Mutational analysis of a minibinder against the LtrB C-terminal domain-containing protein

The starting design was a 63-residue, two-helix minibinder directed at a streptococcal protein annotated as a group II intron-interrupted relaxase LtrB C-terminal domain-containing protein. All structures and binding effects described here were computed and would need confirmation by experiment.

Target sequence, possibly a single domain: MIRQLTNDSRVIPYRRPTVKSLQEKITEINLFIELTEADKKYQDIKDELVKEIAEIDIKLNQINEKIANLNKMAEVLINLKSEDVSSRKLARYDFLKLNLPESITVEQVSEEIRAFQEELNHYLYEYENLIKNLEMFVKVLNDKDFDKKFSIEILLE

Starting binder sequence: MGKRLLRLMIKFLRRPIRAVRRYIRRMKREGDSPETRAEVAAAEEWLRELEQLARYFEEQLKQ

The predicted pose of the binder on its target:
């Protein structure tokens, strides 16, 4: 049961942004912001965007840490029933060191992992939506072919 | 996307929308040449894109 939860790729989509992928996206957004700094009209949007990305990043890191800790707890609970005596002894030591409740079950840990995985997916969806909307916004405003075709008075305002 | 950011993006889009509408009205007053008609058509297409995006963000704000 615990191995199914720890190795279940159906619950943690491997296609979702990892820490590396998020850093690449943040760099792309920062480059966009730098390209628009010559236009002070974007400053309020830049400030709010940076704030939202930081808030999502904090949440993602907190949730990932919680899931990592729960996976460690699940490993201990599995090893308490290991056929290997040395593994059972080490697991009992780790159980006491972590101060785990005597009544804790694999099923309880599994349910908690599932709940945090859902929360993780929520914040990943929020991040993906933020990036999608920003890309549409940039596309409409930075069409270089439009700027070349039209000496539009709007750019002089 | 948070509601504050949506409001900022919608507000920002209002200025180019007004400016493009003003440009279109001016070009129509200045004459009816193939060049003027092409400029108006391109500006009208851009206006539709701006208005569509603003409406899309407004719908997100309601949710």
């Amino acid at each position: 049961m615990i191995r199914q939860l720890t190795n279940d790729s159906r619950v943690i989509p491997y296609r979702r942004p990892t820490v590396k992928s998020l850093q690449e996206k943040i760099t792309e957004i920062n480059l966009f912001i730098e390209l628009t700094e010559a236009d002070k009209k974007y400053q309020d949007i830049k400030d709010e965007l940076v704030k939202e990305i930081a808030e999502i990043d904090i949440k993602l890191n907190q949730i990932n840490e919680k899931i990592a800790n729960l996976n460690k707890m699940a490993e201990v609970l599995i090893n308490l029933k290991s056929e290997d005596v040395s593994s059972r002894k080490l697991a009992r030591y780790d159980f006491l060191k972590l101060n785990l409740p005597e009544s804790i079950t694999v099923e309880q840990v599994s349910e908690e992992i599932r709940a945090f995985q859902e929360e993780l997916n929520h914040y990943l969806y929020e991040y993906e939506n933020l990036i999608k909307n920003l890309e549409m916004f940039v596309k409409v405003l930075n069409d270089k072919d439009f700027d070349k075709k039209f000496s539009i008075e709007i750019l002089l305002e | 996307m948070g509601k504050r950011l949506l409001r900022l993006m919608i507000k920002f889009l209002r200025r180019p929308i007004r400016a493009v509408r003003r440009y279109i009205r001016r070009m129509k007053r200045e004459g009816d040449s193939p060049e003027t008609r092409a400029e108006v058509a391109a500006a009208e297409e851009w206006l539709r894109e701006l208005e569509q995006l603003a409406r899309y963000f407004e719908e997100q704000l309601k949710q």

The binder's first helix laid Leu5, Leu8, Met9 and Phe12 against target Ile45 and its surroundings, with Phe12 and Leu13 meeting target Phe137. Binder Arg4, Arg22 and Arg26 formed salt bridges with target Glu48, Glu157 and Glu153, respectively. The second helix, from Trp46 to Gln60, followed the target's Asn133 to Phe146 stretch. Each trial mutated the best binder so far, termed the parent, and was compared with it.

Trial 1. There was reason to expect that R4Q, A19M and F57S would make binding much weaker. No reliable pose emerged. In the parent, Arg4 paired with target Glu48, Phe57 rested on target Asn133 and Phe137, and Ala19 only grazed target Ile154 and Glu157. Removing a charge and an aromatic ring together may have been costly, although their effects could not be separated from that of A19M.

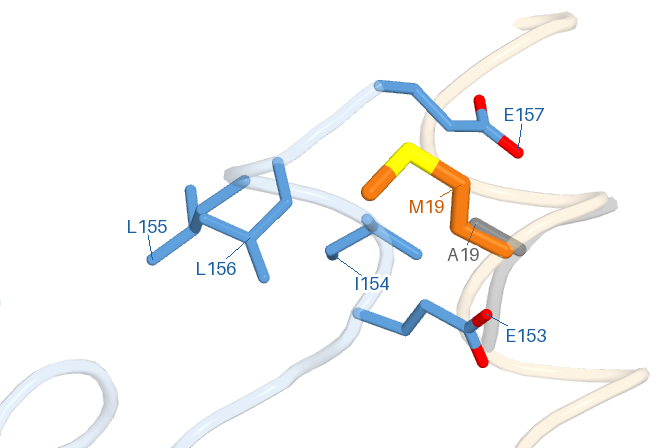
A19M, with the variant overlaid on the parent's pose, beside target Glu153 to Glu157 (in all close-ups, old side chains are gray, new ones orange and target residues blue). The close-ups each come from a single predicted structure, whose polar contacts are dashed; only those that persist from model to model count as bonds in the text.

Trial 2. With L8W, M9Y and L50M, predicted binding weakened sharply. The variant could not be placed with confidence. Binder Leu8 had lain against target Asp44, Ile45 and Glu48, Met9 against target Ile45, Leu134 and Phe137, and Leu50 against target Val140. Two bulky rings may have been too much for the space around target Ile45.

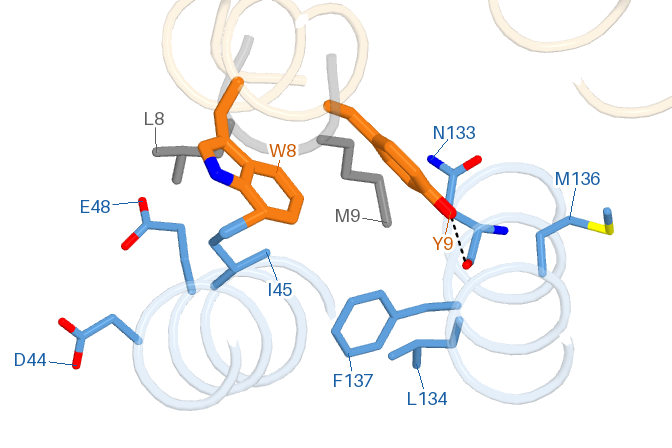
M9Y and L8W near target Asp44, Ile45, Glu48, Leu134 and Phe137.

Trial 3. The computed outcome of G2K, A19S and L53E for engagement of the target was a loss. Binder Lys2 gained a salt bridge to target Glu55 and Ser19 met target Phe150, but the pose shifted. Whereas Leu53 had touched target Met136, Phe137 and Val140, Glu53 retained only Met136. A carboxylate is poorly suited to such a nonpolar patch, which may have outweighed the gains.

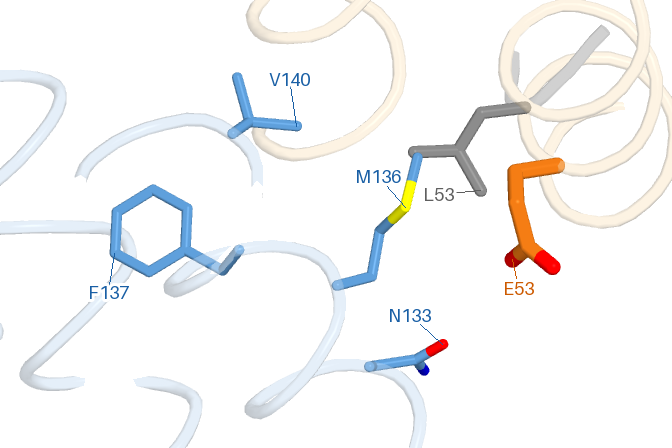
L53E near target Asn133, Met136, Phe137 and Val140.

Trial 4. For the binder carrying M27K, W46Y and E51Q, the modelled association was favored over that of the parent. Binder Tyr46 kept the hydrogen bond to the target's Val140 backbone and extended its packing from target Phe146 to Val140 and Phe150. Elsewhere, binder Tyr23 reached target Glu153 and binder Gln60 hydrogen-bonded to target Asn129. Positions 27 and 51 made no lasting contact before or after, so a better fit of the smaller ring was plausible, though not tested alone. All three mutations were carried forward.

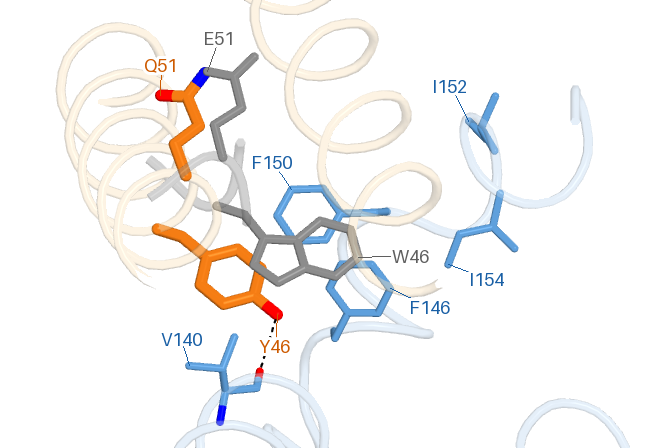
W46Y and E51Q, shown with target Val140, Phe146 and Phe150.

Trial 5. With R15K, T36I and Y46F applied, predicted binding was reduced. Binder Phe46 preserved the ring's packing but, lacking a hydroxyl, lost the hydrogen bond to target Val140. Lys15 only brushed target Glu157, against which Arg15 had packed, and position 36 remained away from the target. Either loss could have contributed in this parent.

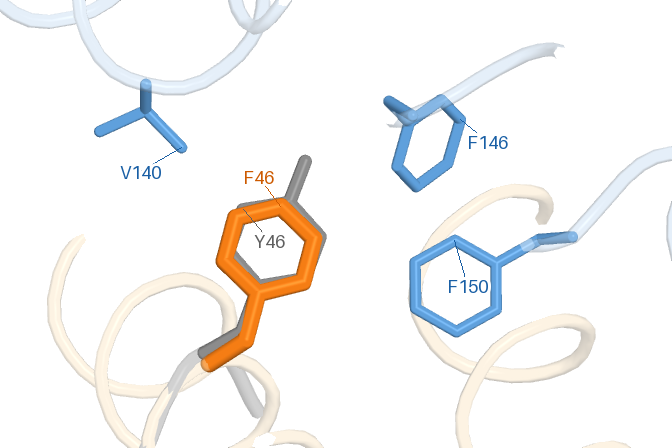
Y46F among target Val140, Phe146 and Phe150.

Trial 6. The predicted effect of F12M, L53F and Y56L was much weaker binding. No dependable pose was obtained. Binder Phe12 had bridged target Lys41, Tyr42, Ile45, Phe137 and Leu141, and flexible methionine may have filled that site poorly. The other mutations simultaneously reshaped the surface facing target Met136 and Val140.

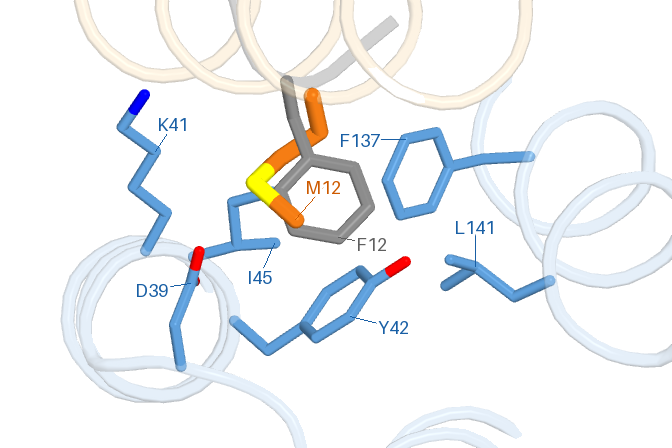
F12M near target Lys41, Tyr42, Ile45, Phe137 and Leu141.

Trial 7. M1L, L5Q and R18E were expected to make binding far weaker. The pose moved, and binder Leu1 no longer reached target Glu126, Leu130 or Asn133. Polar Gln5 kept only target Glu48, giving up Ile45, Leu49 and Glu52. Charge reversal at position 18 removed a salt bridge to target Glu157. The first helix thus lost both nonpolar and electrostatic support, a probable explanation.

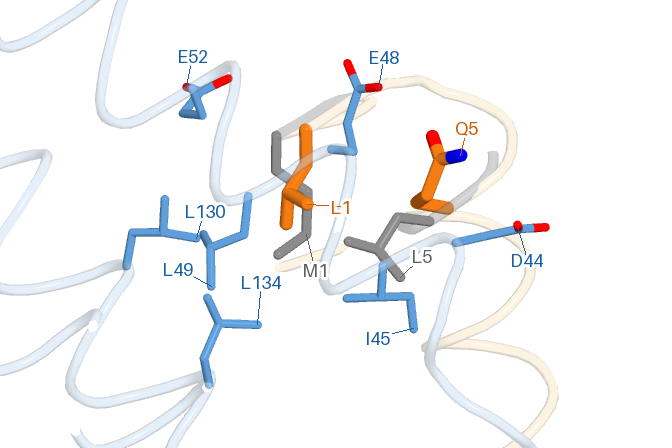
M1L and L5Q, with the parent overlaid on the new pose, near target Ile45, Glu48, Leu49, Glu52 and Leu130.

Trial 8. With M1S, Y46F and Y56N, modelled binding weakened. Binder Ser1 lost methionine's packing on target Leu130 and Asn133, Phe46 again lacked the hydrogen bond to target Val140, and Asn56 gave up the contact with target Met136. Several modest losses may have added up, despite binder Leu5 newly reaching target Leu130.

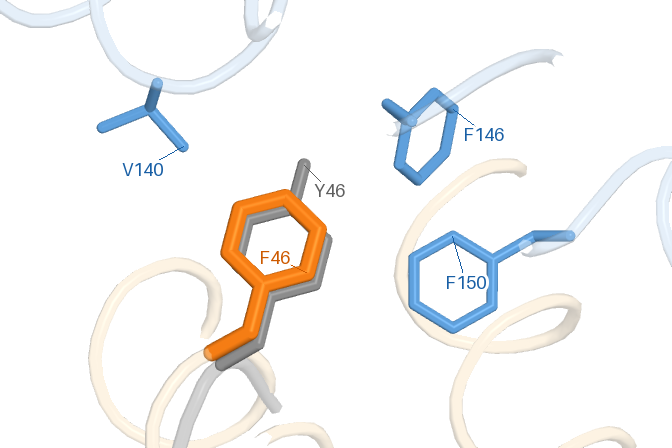
Y46F beside target Val140, Phe146 and Phe150.

Trial 9. The predicted outcome of F12Y, L13F and R15Y was a large loss. Binder Tyr12 hydrogen-bonded to target Asp44 and the Lys41 backbone but left target Phe137 and Leu141. Phe13 exchanged target Leu141 for Val140, and Tyr15 lay against target Lys41 instead of Glu157. Binder Tyr46 also lost its hydrogen bond. The new polar contacts apparently did not compensate for the disturbed nonpolar center.

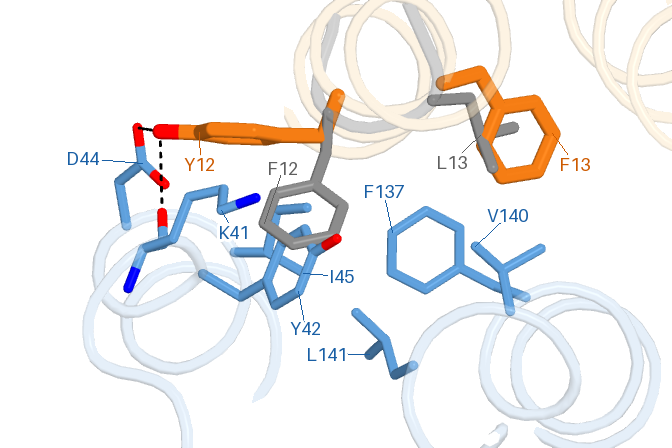
F12Y and L13F near target Lys41, Asp44, Ile45, Phe137, Val140 and Leu141.

Trial 10. For the binder carrying R22K, Y23F and F57Y, association was computed to be strongly disfavored relative to the parent. Binder Lys22 kept neither arginine's salt bridge to target Glu157 nor its hydrogen bond to the target's Glu153 backbone, suggesting that positive charge alone was insufficient. Phe23 retained only target Phe150, losing Lys149 and Glu153. Tyr57 hydrogen-bonded to the target's Asn133 backbone but left target Phe137.

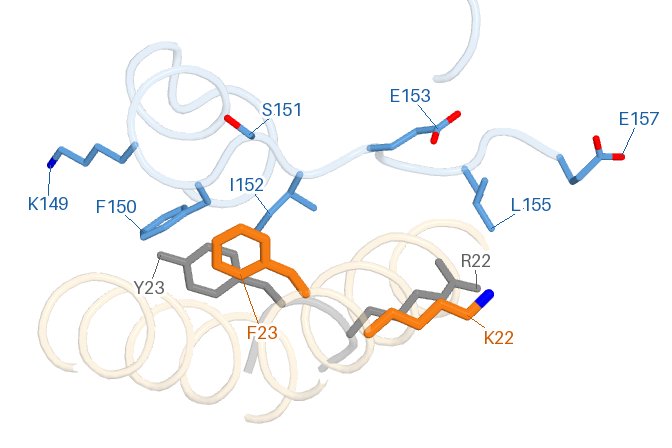
Y23F and R22K near target Lys149, Phe150, Glu153 and Glu157.

Trial 11. With L13Y, Y56V and F57M applied, binding was predicted to be greatly reduced. In a shifted pose, binder Tyr13 traded packing on target Phe137 and Leu141 for a contact with target Met136 and hydrogen bonds to the target backbone. Val56 and Met57 scarcely reached the target. A larger, more polar residue at the center, combined with the removal of two rings from the second helix, probably spoiled the fit.

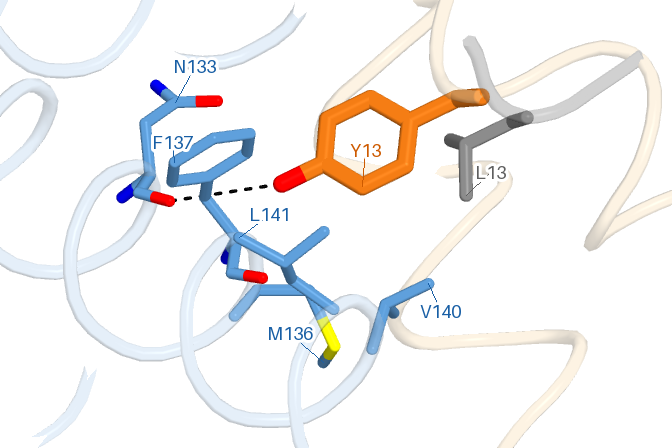
L13Y near target Asn133, Met136, Phe137, Val140 and Leu141.

Trial 12. The computed effect of K11R, P16A and A42D was stronger binding. Binder Arg11 formed a salt bridge with target Asp44, and binder Asp42 paired with target Lys144 and Lys149, where neither predecessor had made a stable contact. Ala16 stayed against target Phe146, which binder Phe12 now also reached. Added charge pairing and the removal of a proline from the helix could both have helped, although binder Glu49 came close to the like-charged target Asp143. This variant became the parent.

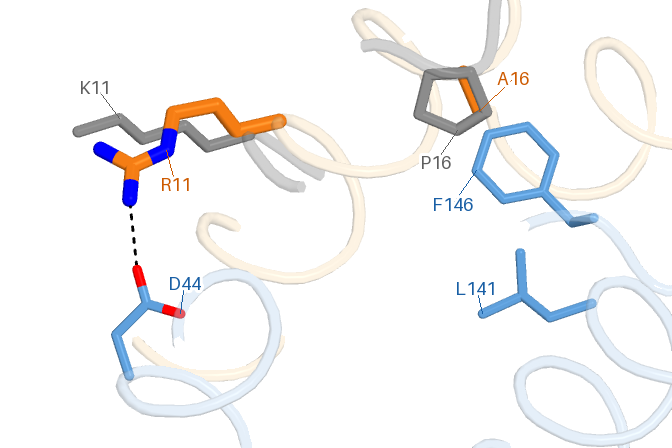
P16A and K11R near target Asp44, Leu141 and Phe146.

Trial 13. M1F, L8Y and R22M were predicted to make binding weaker. Binder Phe1 spread over target Glu52, Ile56, Glu126 and Leu130, but Tyr8 lost leucine's contact with target Ile45. Uncharged Met22 gave up all of arginine's contacts with target Glu153, Leu156 and Glu157. As in trial 10, the result was consistent with a role for Arg22 without isolating it.

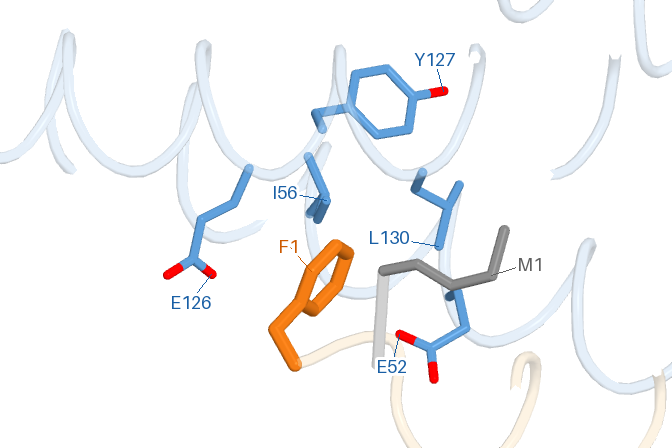
M1F, with the parent overlaid on the new pose, near target Glu52, Ile56, Glu126 and Leu130.

Trial 14. With R15E, R18L and E49Q, computed binding weakened. Binder Glu15 gained a salt bridge to target Lys41, and Gln49 removed the like-charge pairing with target Asp143. However, Leu18 lost the bridge to target Glu157, and the one between binder Arg11 and target Asp44 also disappeared. These losses seemed to outweigh the gains.

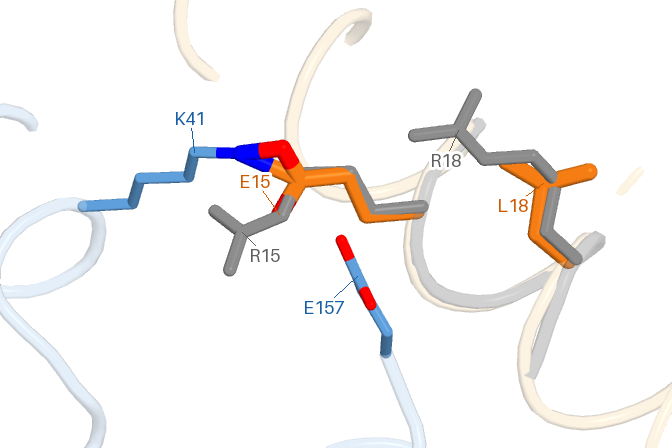
R15E and R18L near target Lys41 and Glu157.

Trial 15. The modelled outcome of R11H, L13F and R26A was a substantial loss. No trustworthy pose was found. The mutations removed the arginines that had paired with target Asp44 and Glu153 and enlarged the side chain facing target Phe137. Histidine, being shorter and mostly neutral, was unlikely to stand in for arginine.

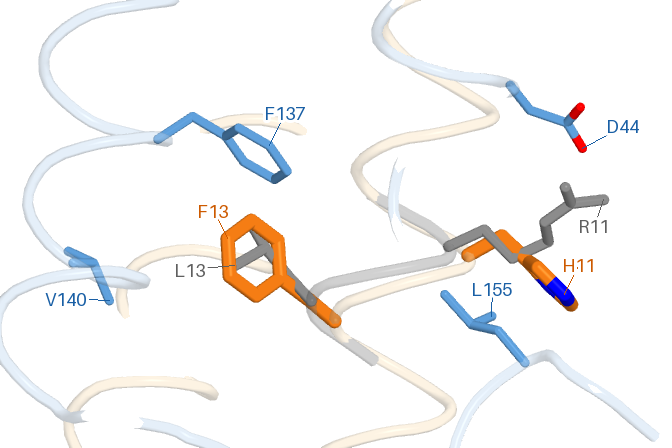
L13F and R11H near target Asp44, Phe137 and Val140.

Trial 16. For the binder carrying L13F, R18L and R26K, predicted association was much less favorable than for the parent. Binder Phe13 added a contact with target Val140, but Leu18 and Lys26 lost the salt bridges to target Glu157 and Glu153. Binder Leu5, Met9 and Arg11 also lost contacts, as though the first helix had been unseated. All three variants containing L13F fared very poorly, although each also replaced at least one arginine.

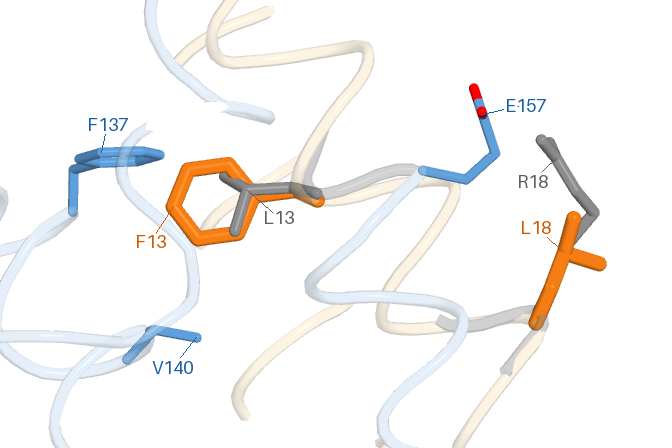
L13F and R18L near target Phe137, Val140 and Glu157.

Trial 17. With M1S, Y23F and Y46F applied, predicted binding was roughly maintained. Binder Ser1 lost target Leu130 and Asn133, Phe23 lost target Lys149, and Phe46 kept its packing without the hydrogen bond to target Val140. New contacts, including a salt bridge from binder Glu45 to target Lys144, may have compensated. Met1 and the two hydroxyls were therefore not essential in this background, which cautioned against blaming them alone for earlier losses. The parent was retained.

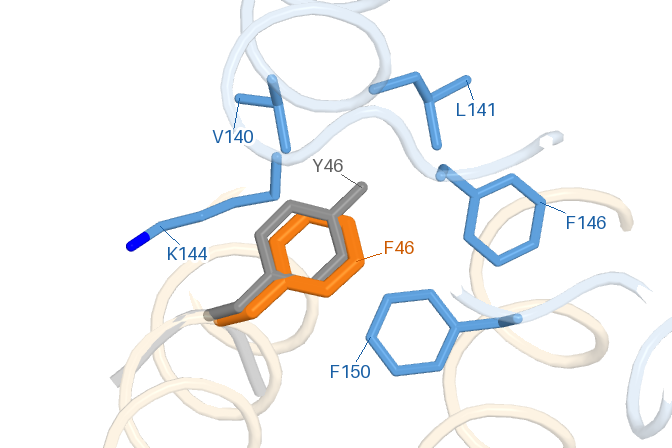
Y46F near target Val140, Lys144, Phe146 and Phe150.

The best design overall came from trial 12 and carried K11R, P16A, M27K, A42D, W46Y and E51Q. Its interface was confidently modelled, and its predicted binding was far better than that of the starting design.

Final binder sequence: MGKRLLRLMIRFLRRAIRAVRRYIRRKKREGDSPETRAEVADAEEYLRELQQLARYFEEQLKQ

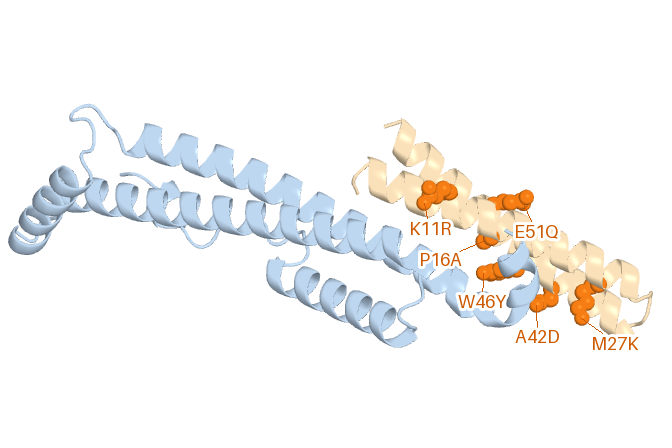
The final complex, with the target in pale blue, the binder in pale orange and side chains differing from the start as orange spheres.

Because mutations were always made in groups, preferences at single positions remained inferences. The predictions favored a nonpolar center, with binder Leu5, Leu8, Met9, Phe12 and Leu13 covering target Ile45, Phe137 and Leu141, and binder Leu53, Tyr56 and Phe57 covering target Met136, Phe137 and Val140. Position 46 suited a single aromatic ring against target Val140, Phe146 and Phe150, with tyrosine best supported. Around this center, they favored binder arginines at 4, 11, 18, 22 and 26 facing target Glu48, Asp44, Glu157 and Glu153, and an aspartate at 42 facing target Lys144 and Lys149. The changes to avoid, by these predictions, were larger rings at binder positions 8, 9 and 13, polar residues at 5 and 53, replacement of Phe12 or Phe57, and loss of the salt-bridging arginines, even to lysine.